# Editing a minibinder against a Tilletia CENP-V/GFA domain

This site on a CENP-V/GFA domain-containing protein from Tilletia mixes greasy strand surfaces, exposed backbone and charges of both signs. A binder must cover nonpolar atoms without stranding polar ones.

Target: MPLLGSCLCKAVQVQVADDVLPLKFAQCFCQNCATSHSAPGCIVAGMLTKFVTITGPTTEYCDLETDSGKAVKRAFCPTCGTPIRSWPEIHPEVTALRGGLFARSSAAEDTAQKRGHDFVFSAPVEEMYTERRERQFPWLAAQSGAKQWARKGDY

Starting binder, 90 residues: SLSEAEAAALSDEELLAKLQKKLARMKRYRERVAANGGELDEDLEKERVELLDSVRDILKVGVKPGDKNPDIQRVVQEMAQLIILIHGNV

Co-folded model of the target and the binder:
């Protein structure tokens, strides 16, 4: 059974192929992630773009201010503003799918996961830009069990 | 770098071995960046560009949804995640 997600207003629908399930998440604390989500540390799952089907209207922002100097494309719902995915402009074959899309999803009935039928997020296995987290969100603890990748970054 | 035609001619075992070598290079790169305090000097920046360019063509061949070779799918999925994480700000 594919995993289904949606934006806040449900105009954008996302389907993740079984091939990449269960999702593995990373949490990114760079400034661009914090700004684009109005929250410390966004949850993302990286995968080949061909495993994701996105239907409905999206708007793209080309984010030129990155630590690498290479553009990141960011897609969001034009109606409700929900971030959908981002990807490096020069690597459109990969997608960083935003984990918040699944916050209202149900667990598939044929999985072993059952928690009142809510989709249960696995703990992020990696945290990125952890020096930035320490500088700006010092009240947040490191996730035990997640690999910590120190970086301050300027964006 | 491996062309699409060359990748299409490989057996699953040959393709997996090549993917695993590139995956190992990606992991070593990440450890070198960590050893440098998470910052990219000129040498690490050059290596990042070369590394990501080198994996691009083989990932374009990719694994179709529904492909039943689980070892190739697992490696390709991990490589896709690592491109995101190595690029940064994604």

All complexes here are modelled, and all outcomes are computed rather than measured. Each step edits the incumbent, the best design so far, and edits carry forward only where stated. Residues belong to the binder unless marked as the target's.

## Step 1

How do R30K, R56Q, L59F and Q77L change affinity for the target?

Prediction: They probably lower it.

K30 preserves the salt bridge to target E126, and L77 adds contact with target M47. In helix 3, however, Q56 leaves target E93 and F59 leaves target L48. E31 also loses its bridge to target K147.

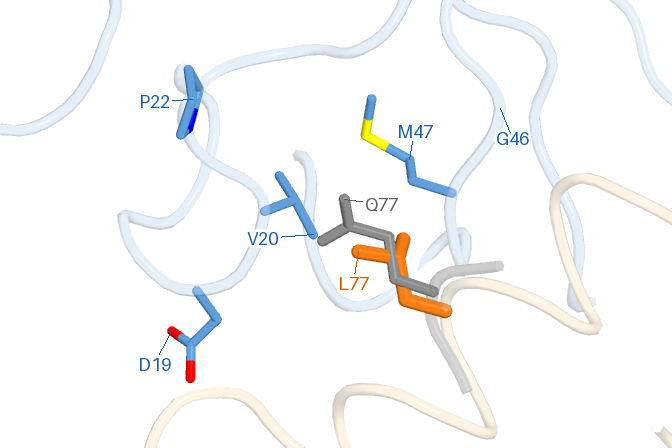
Q77L near target V20 and M47, with the old side chain gray, the new orange and target residues blue. Each close-up shows one of several predicted models, with close polar atoms joined by dashes; the text goes by what most predictions agree on, which may be fewer bonds.

## Step 2

Do G37N, R56A, K64H and I84N weaken or strengthen the binder's grip?

Prediction: They weaken it greatly.

In helix 4, I84 lies against target V94, T95 and A96. N84 hydrogen-bonds to the backbone there but loses target A96, and the binder repositions. An amide plausibly suits this greasy patch poorly.

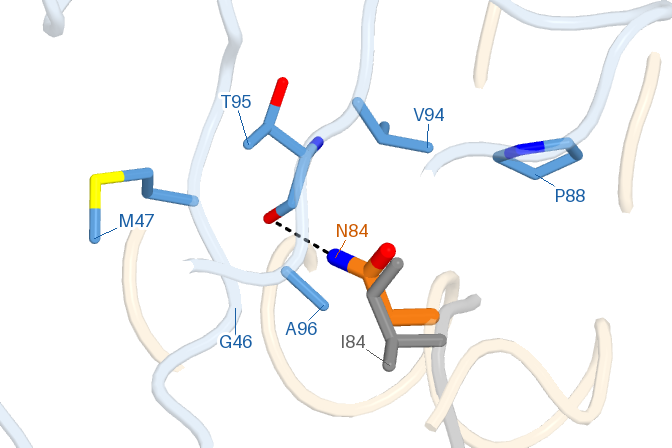
I84N beside target V94, T95 and A96.

## Step 3

Give a verdict on G62W and N89R: tighter, looser or the same binding?

Prediction: Looser.

Near the C-terminus, N89 hydrogen-bonds to target D67 and Y129. R89 gains a salt bridge to target D67, but neighbouring V90 loses contact with target S86, W87 and P88, suggesting crowding. W62 only grazes target K50.

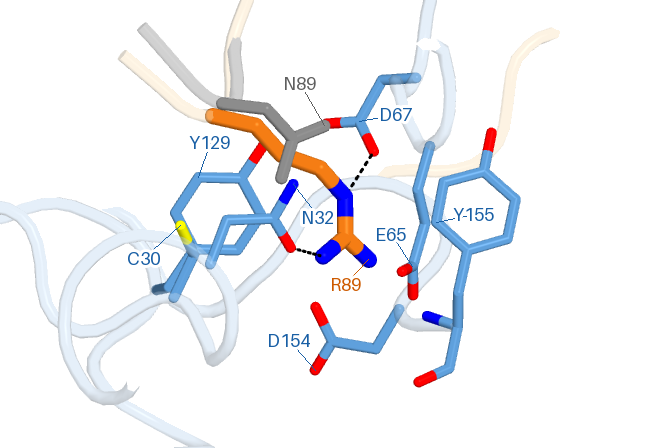
N89R among target N32, D67 and Y129.

## Step 4

What do R30Y and N89V do to affinity?

Prediction: They probably lower it sharply.

Y30 gives up the bridge to target E126. V89, whose side chain cannot hydrogen-bond, moves onto target V72, S86, W87 and P88, where V90 sat. The tail apparently slips out of register.

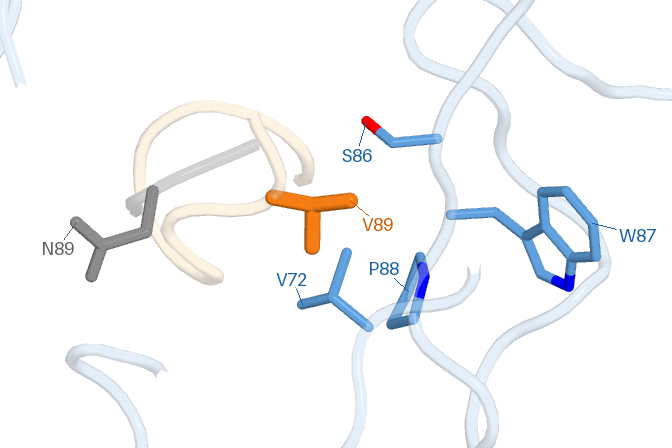
N89V near target V72 and P88, with the old binder overlaid on the new pose.

## Step 5

Is the grip stronger or weaker with E31R and R56N?

Prediction: Weaker.

Reversing the charge at position 31 in helix 2 removes the bridge to target K147, which may contribute. The shorter N56 hydrogen-bonds to target H91 but no longer reaches target E93.

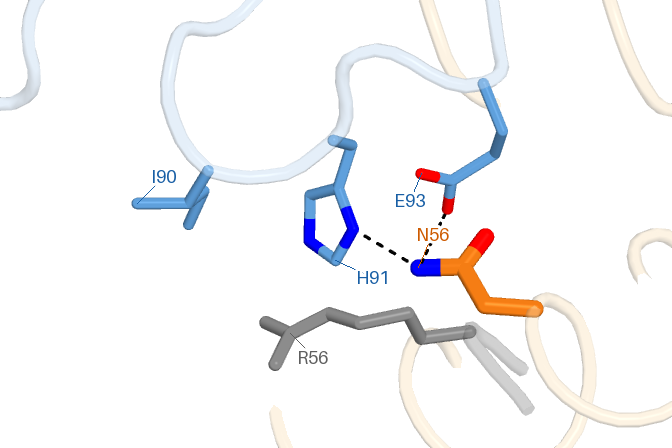
R56N near target H91 and E93.

## Step 6

Tighter, looser or the same with E39R and Q81E?

Prediction: Tighter.

Loop residue E39 sits near a like charge, target E131, whereas R39 forms a salt bridge with it. In helix 4, E81 trades a hydrogen bond to the backbone of target G46 for a bridge to target K24. Either charge pair could explain the gain. Both edits enter the incumbent.

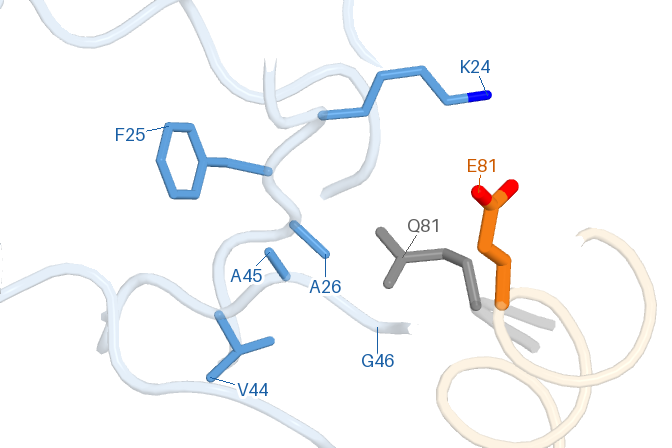
Q81E near target K24 and G46.

## Step 7

How do R39Y and I84L change affinity?

Prediction: They probably lower it greatly.

Y39 reduces the bridge with target E131 to a neutral group's hydrogen bond. L84 keeps isoleucine's partners and adds target P88, so lost coverage is no explanation. The missing charge or leucine's different branching may matter.

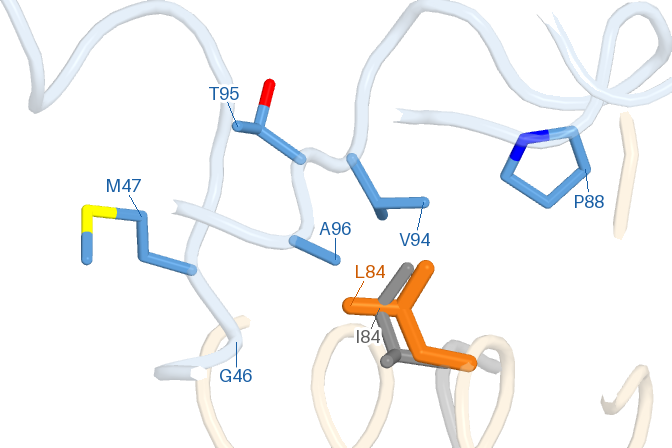
I84L beside target P88, V94 and A96.

## Step 8

Do R30E, R39D, D53E and I83V weaken or strengthen the grip?

Prediction: They weaken it.

E30 pairs with target K147 but faces the negative target E126, and D39 abandons target E131. These reversals are the likeliest cause, since E53 and V83 keep their predecessors' partners.

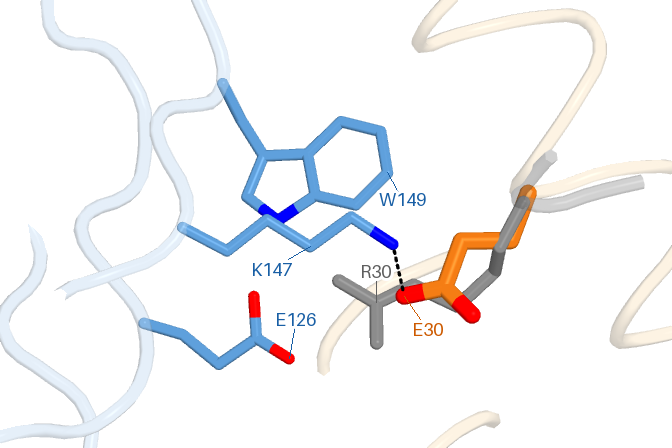
R30E among target E126, K147 and W149.

## Step 9

What is the verdict on V33M, A34D, V55Y and I84Q?

Prediction: Much looser binding.

M33 and D34 stay against target W149, D34 bridges to target K147, and Y55 finds no lasting partner. Polar Q84 withdraws from target V94, T95 and A96, plausibly the main cost.

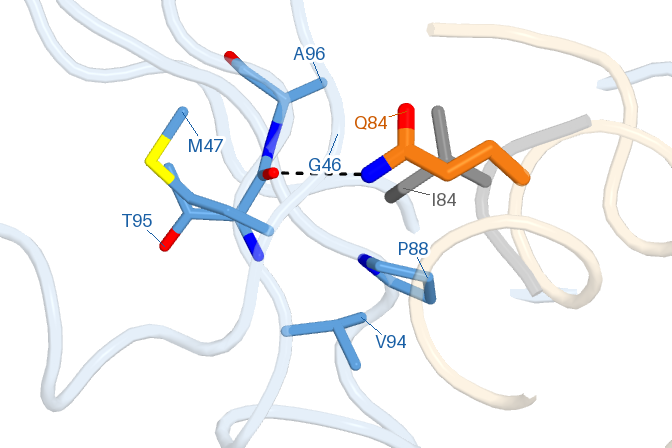
I84Q near target G46, V94 and A96.

## Step 10

How does affinity respond to L59K and N89L?

Prediction: It probably falls steeply.

K59 reaches target E93, but L89 exchanges asparagine's hydrogen bonds for contact with target V72. As with valine, a nonpolar side chain seems unable to hold the tail in place.

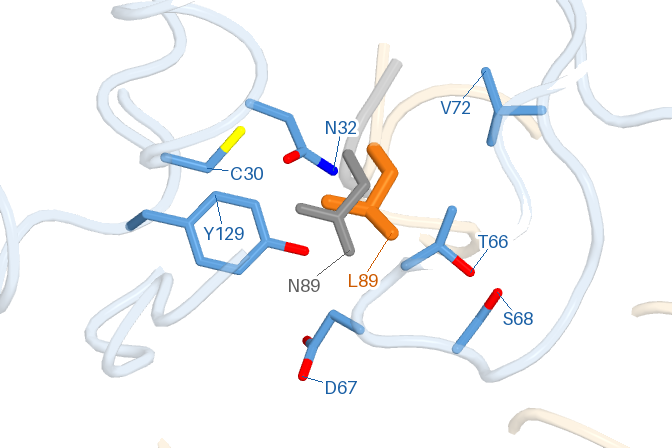
N89L near target D67, V72 and Y129.

## Step 11

Do L40R and I84M strengthen or weaken the grip?

Prediction: They weaken it greatly.

Loop residue L40 rests against target R151, so R40 brings two positive charges together. Flexible M84 swaps target G46 for target P88. Repulsion and poorer fit could both contribute.

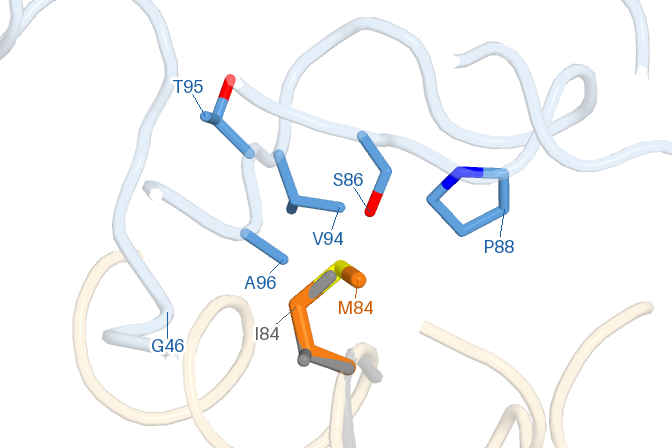
I84M among target G46, P88 and V94.

## Step 12

Is binding tighter, looser or the same with G38W and H87T?

Prediction: Looser.

W38 reaches target W149 and R151, but adjacent R39 loses its bridge to target E131, perhaps because the bulky ring rearranges the loop. T87 drops histidine's hydrogen bond to target S68.

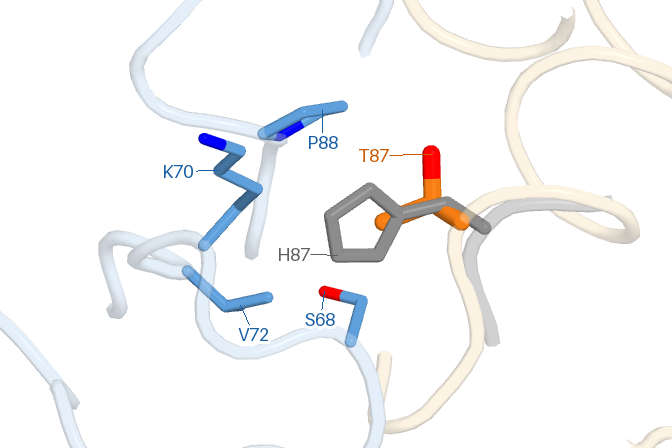
H87T near target S68 and P88.

## Step 13

How do K22A, L44Q, D53E and P65R change affinity?

Prediction: They probably raise it.

In helix 3, the longer E53 keeps the bridge to target K70 and also lies against that side chain. The other edited positions make no lasting target contact, though they may act indirectly. D53E also appears in step 8, so it guarantees no gain. All four edits enter the incumbent.

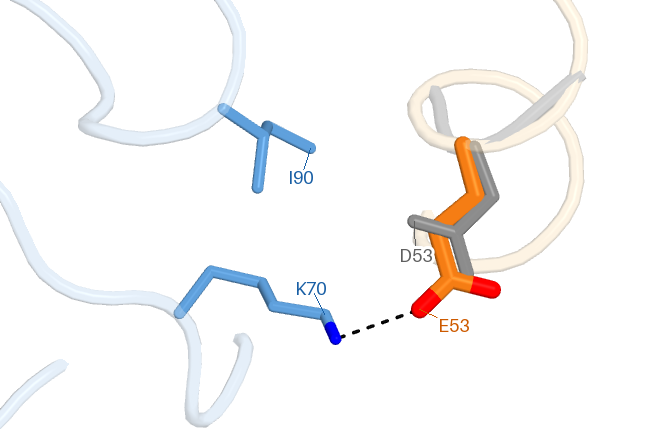
D53E beside target K70 and I90.

## Step 14

Do G37A, L52K, E53N and I84A weaken or strengthen the grip?

Prediction: They weaken it greatly.

A37 loses glycine's backbone hydrogen bond with target A150, K52 loses one with target H91, and N53 leaves target K70. Small A84 retains only target A96. The binder settles differently, and these losses cannot be separated.

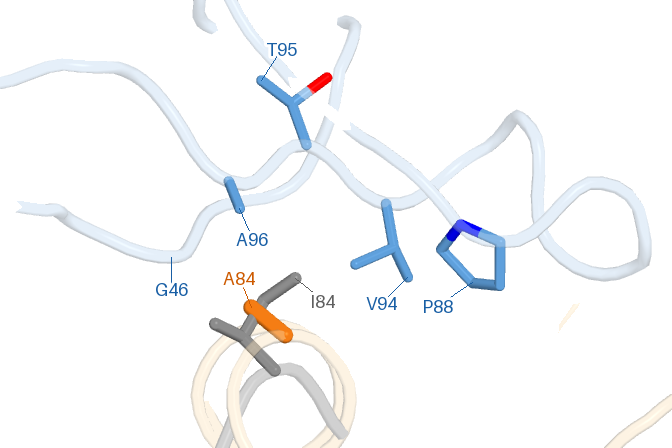
I84A near target V94, T95 and A96.

## Step 15

Give a verdict on E45R, E53L, L85A and H87F: tighter, looser or the same?

Prediction: Looser.

F87 spreads across target K70, V72 and I90, while A85 leaves target E126. R45 and L53 forfeit bridges to target R151 and K70, respectively. The added nonpolar contact apparently fails to compensate.

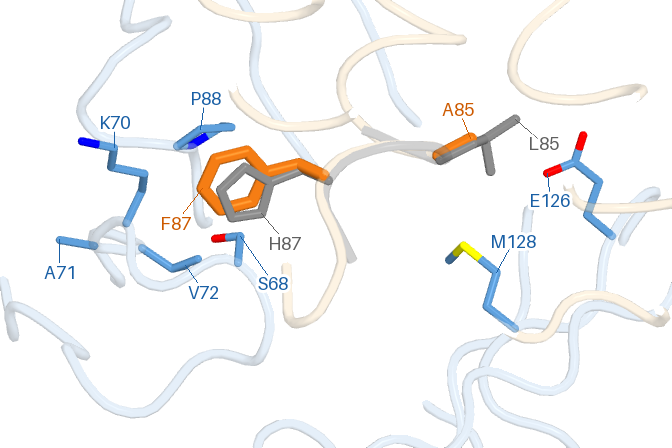
H87F and L85A near target K70, V72 and E126.

## The final design

The overall best comes from step 13 and carries K22A, E39R, L44Q, D53E, P65R and Q81E. Its modelled interface is confident, and its predicted binding is far better than the starting binder's.

Final sequence: SLSEAEAAALSDEELLAKLQKALARMKRYRERVAANGGRLDEDQEKERVELLESVRDILKVGVKRGDKNPDIQRVVQEMAELIILIHGNV

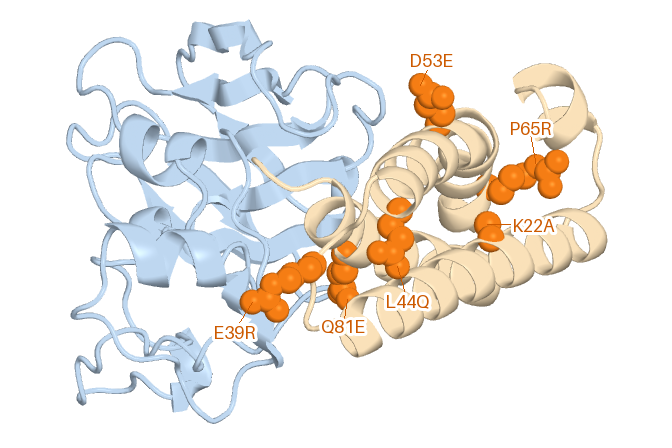
The final complex, target pale blue and binder pale orange, with changed side chains as orange spheres.

## What this target wants

Because edits come in groups, individual preferences are inferences. The predictions favor isoleucine at 84, against target V94, T95 and A96. Every design replacing it fares far worse, even with leucine or methionine. They also favor a small hydrogen-bonding asparagine at 89, near target D67 and Y129, with V90 seated against target V72 and P88.

Around these anchors, the predictions favor complementary charges: R30 with target E126, R39 with target E131, E45 with target R151, E53 with target K70, and E81 with target K24. They disfavor like-charge neighbours, bulk replacing the loop glycines 37 and 38, nonpolar residues at 89, and extra contact gained at the expense of these pairings.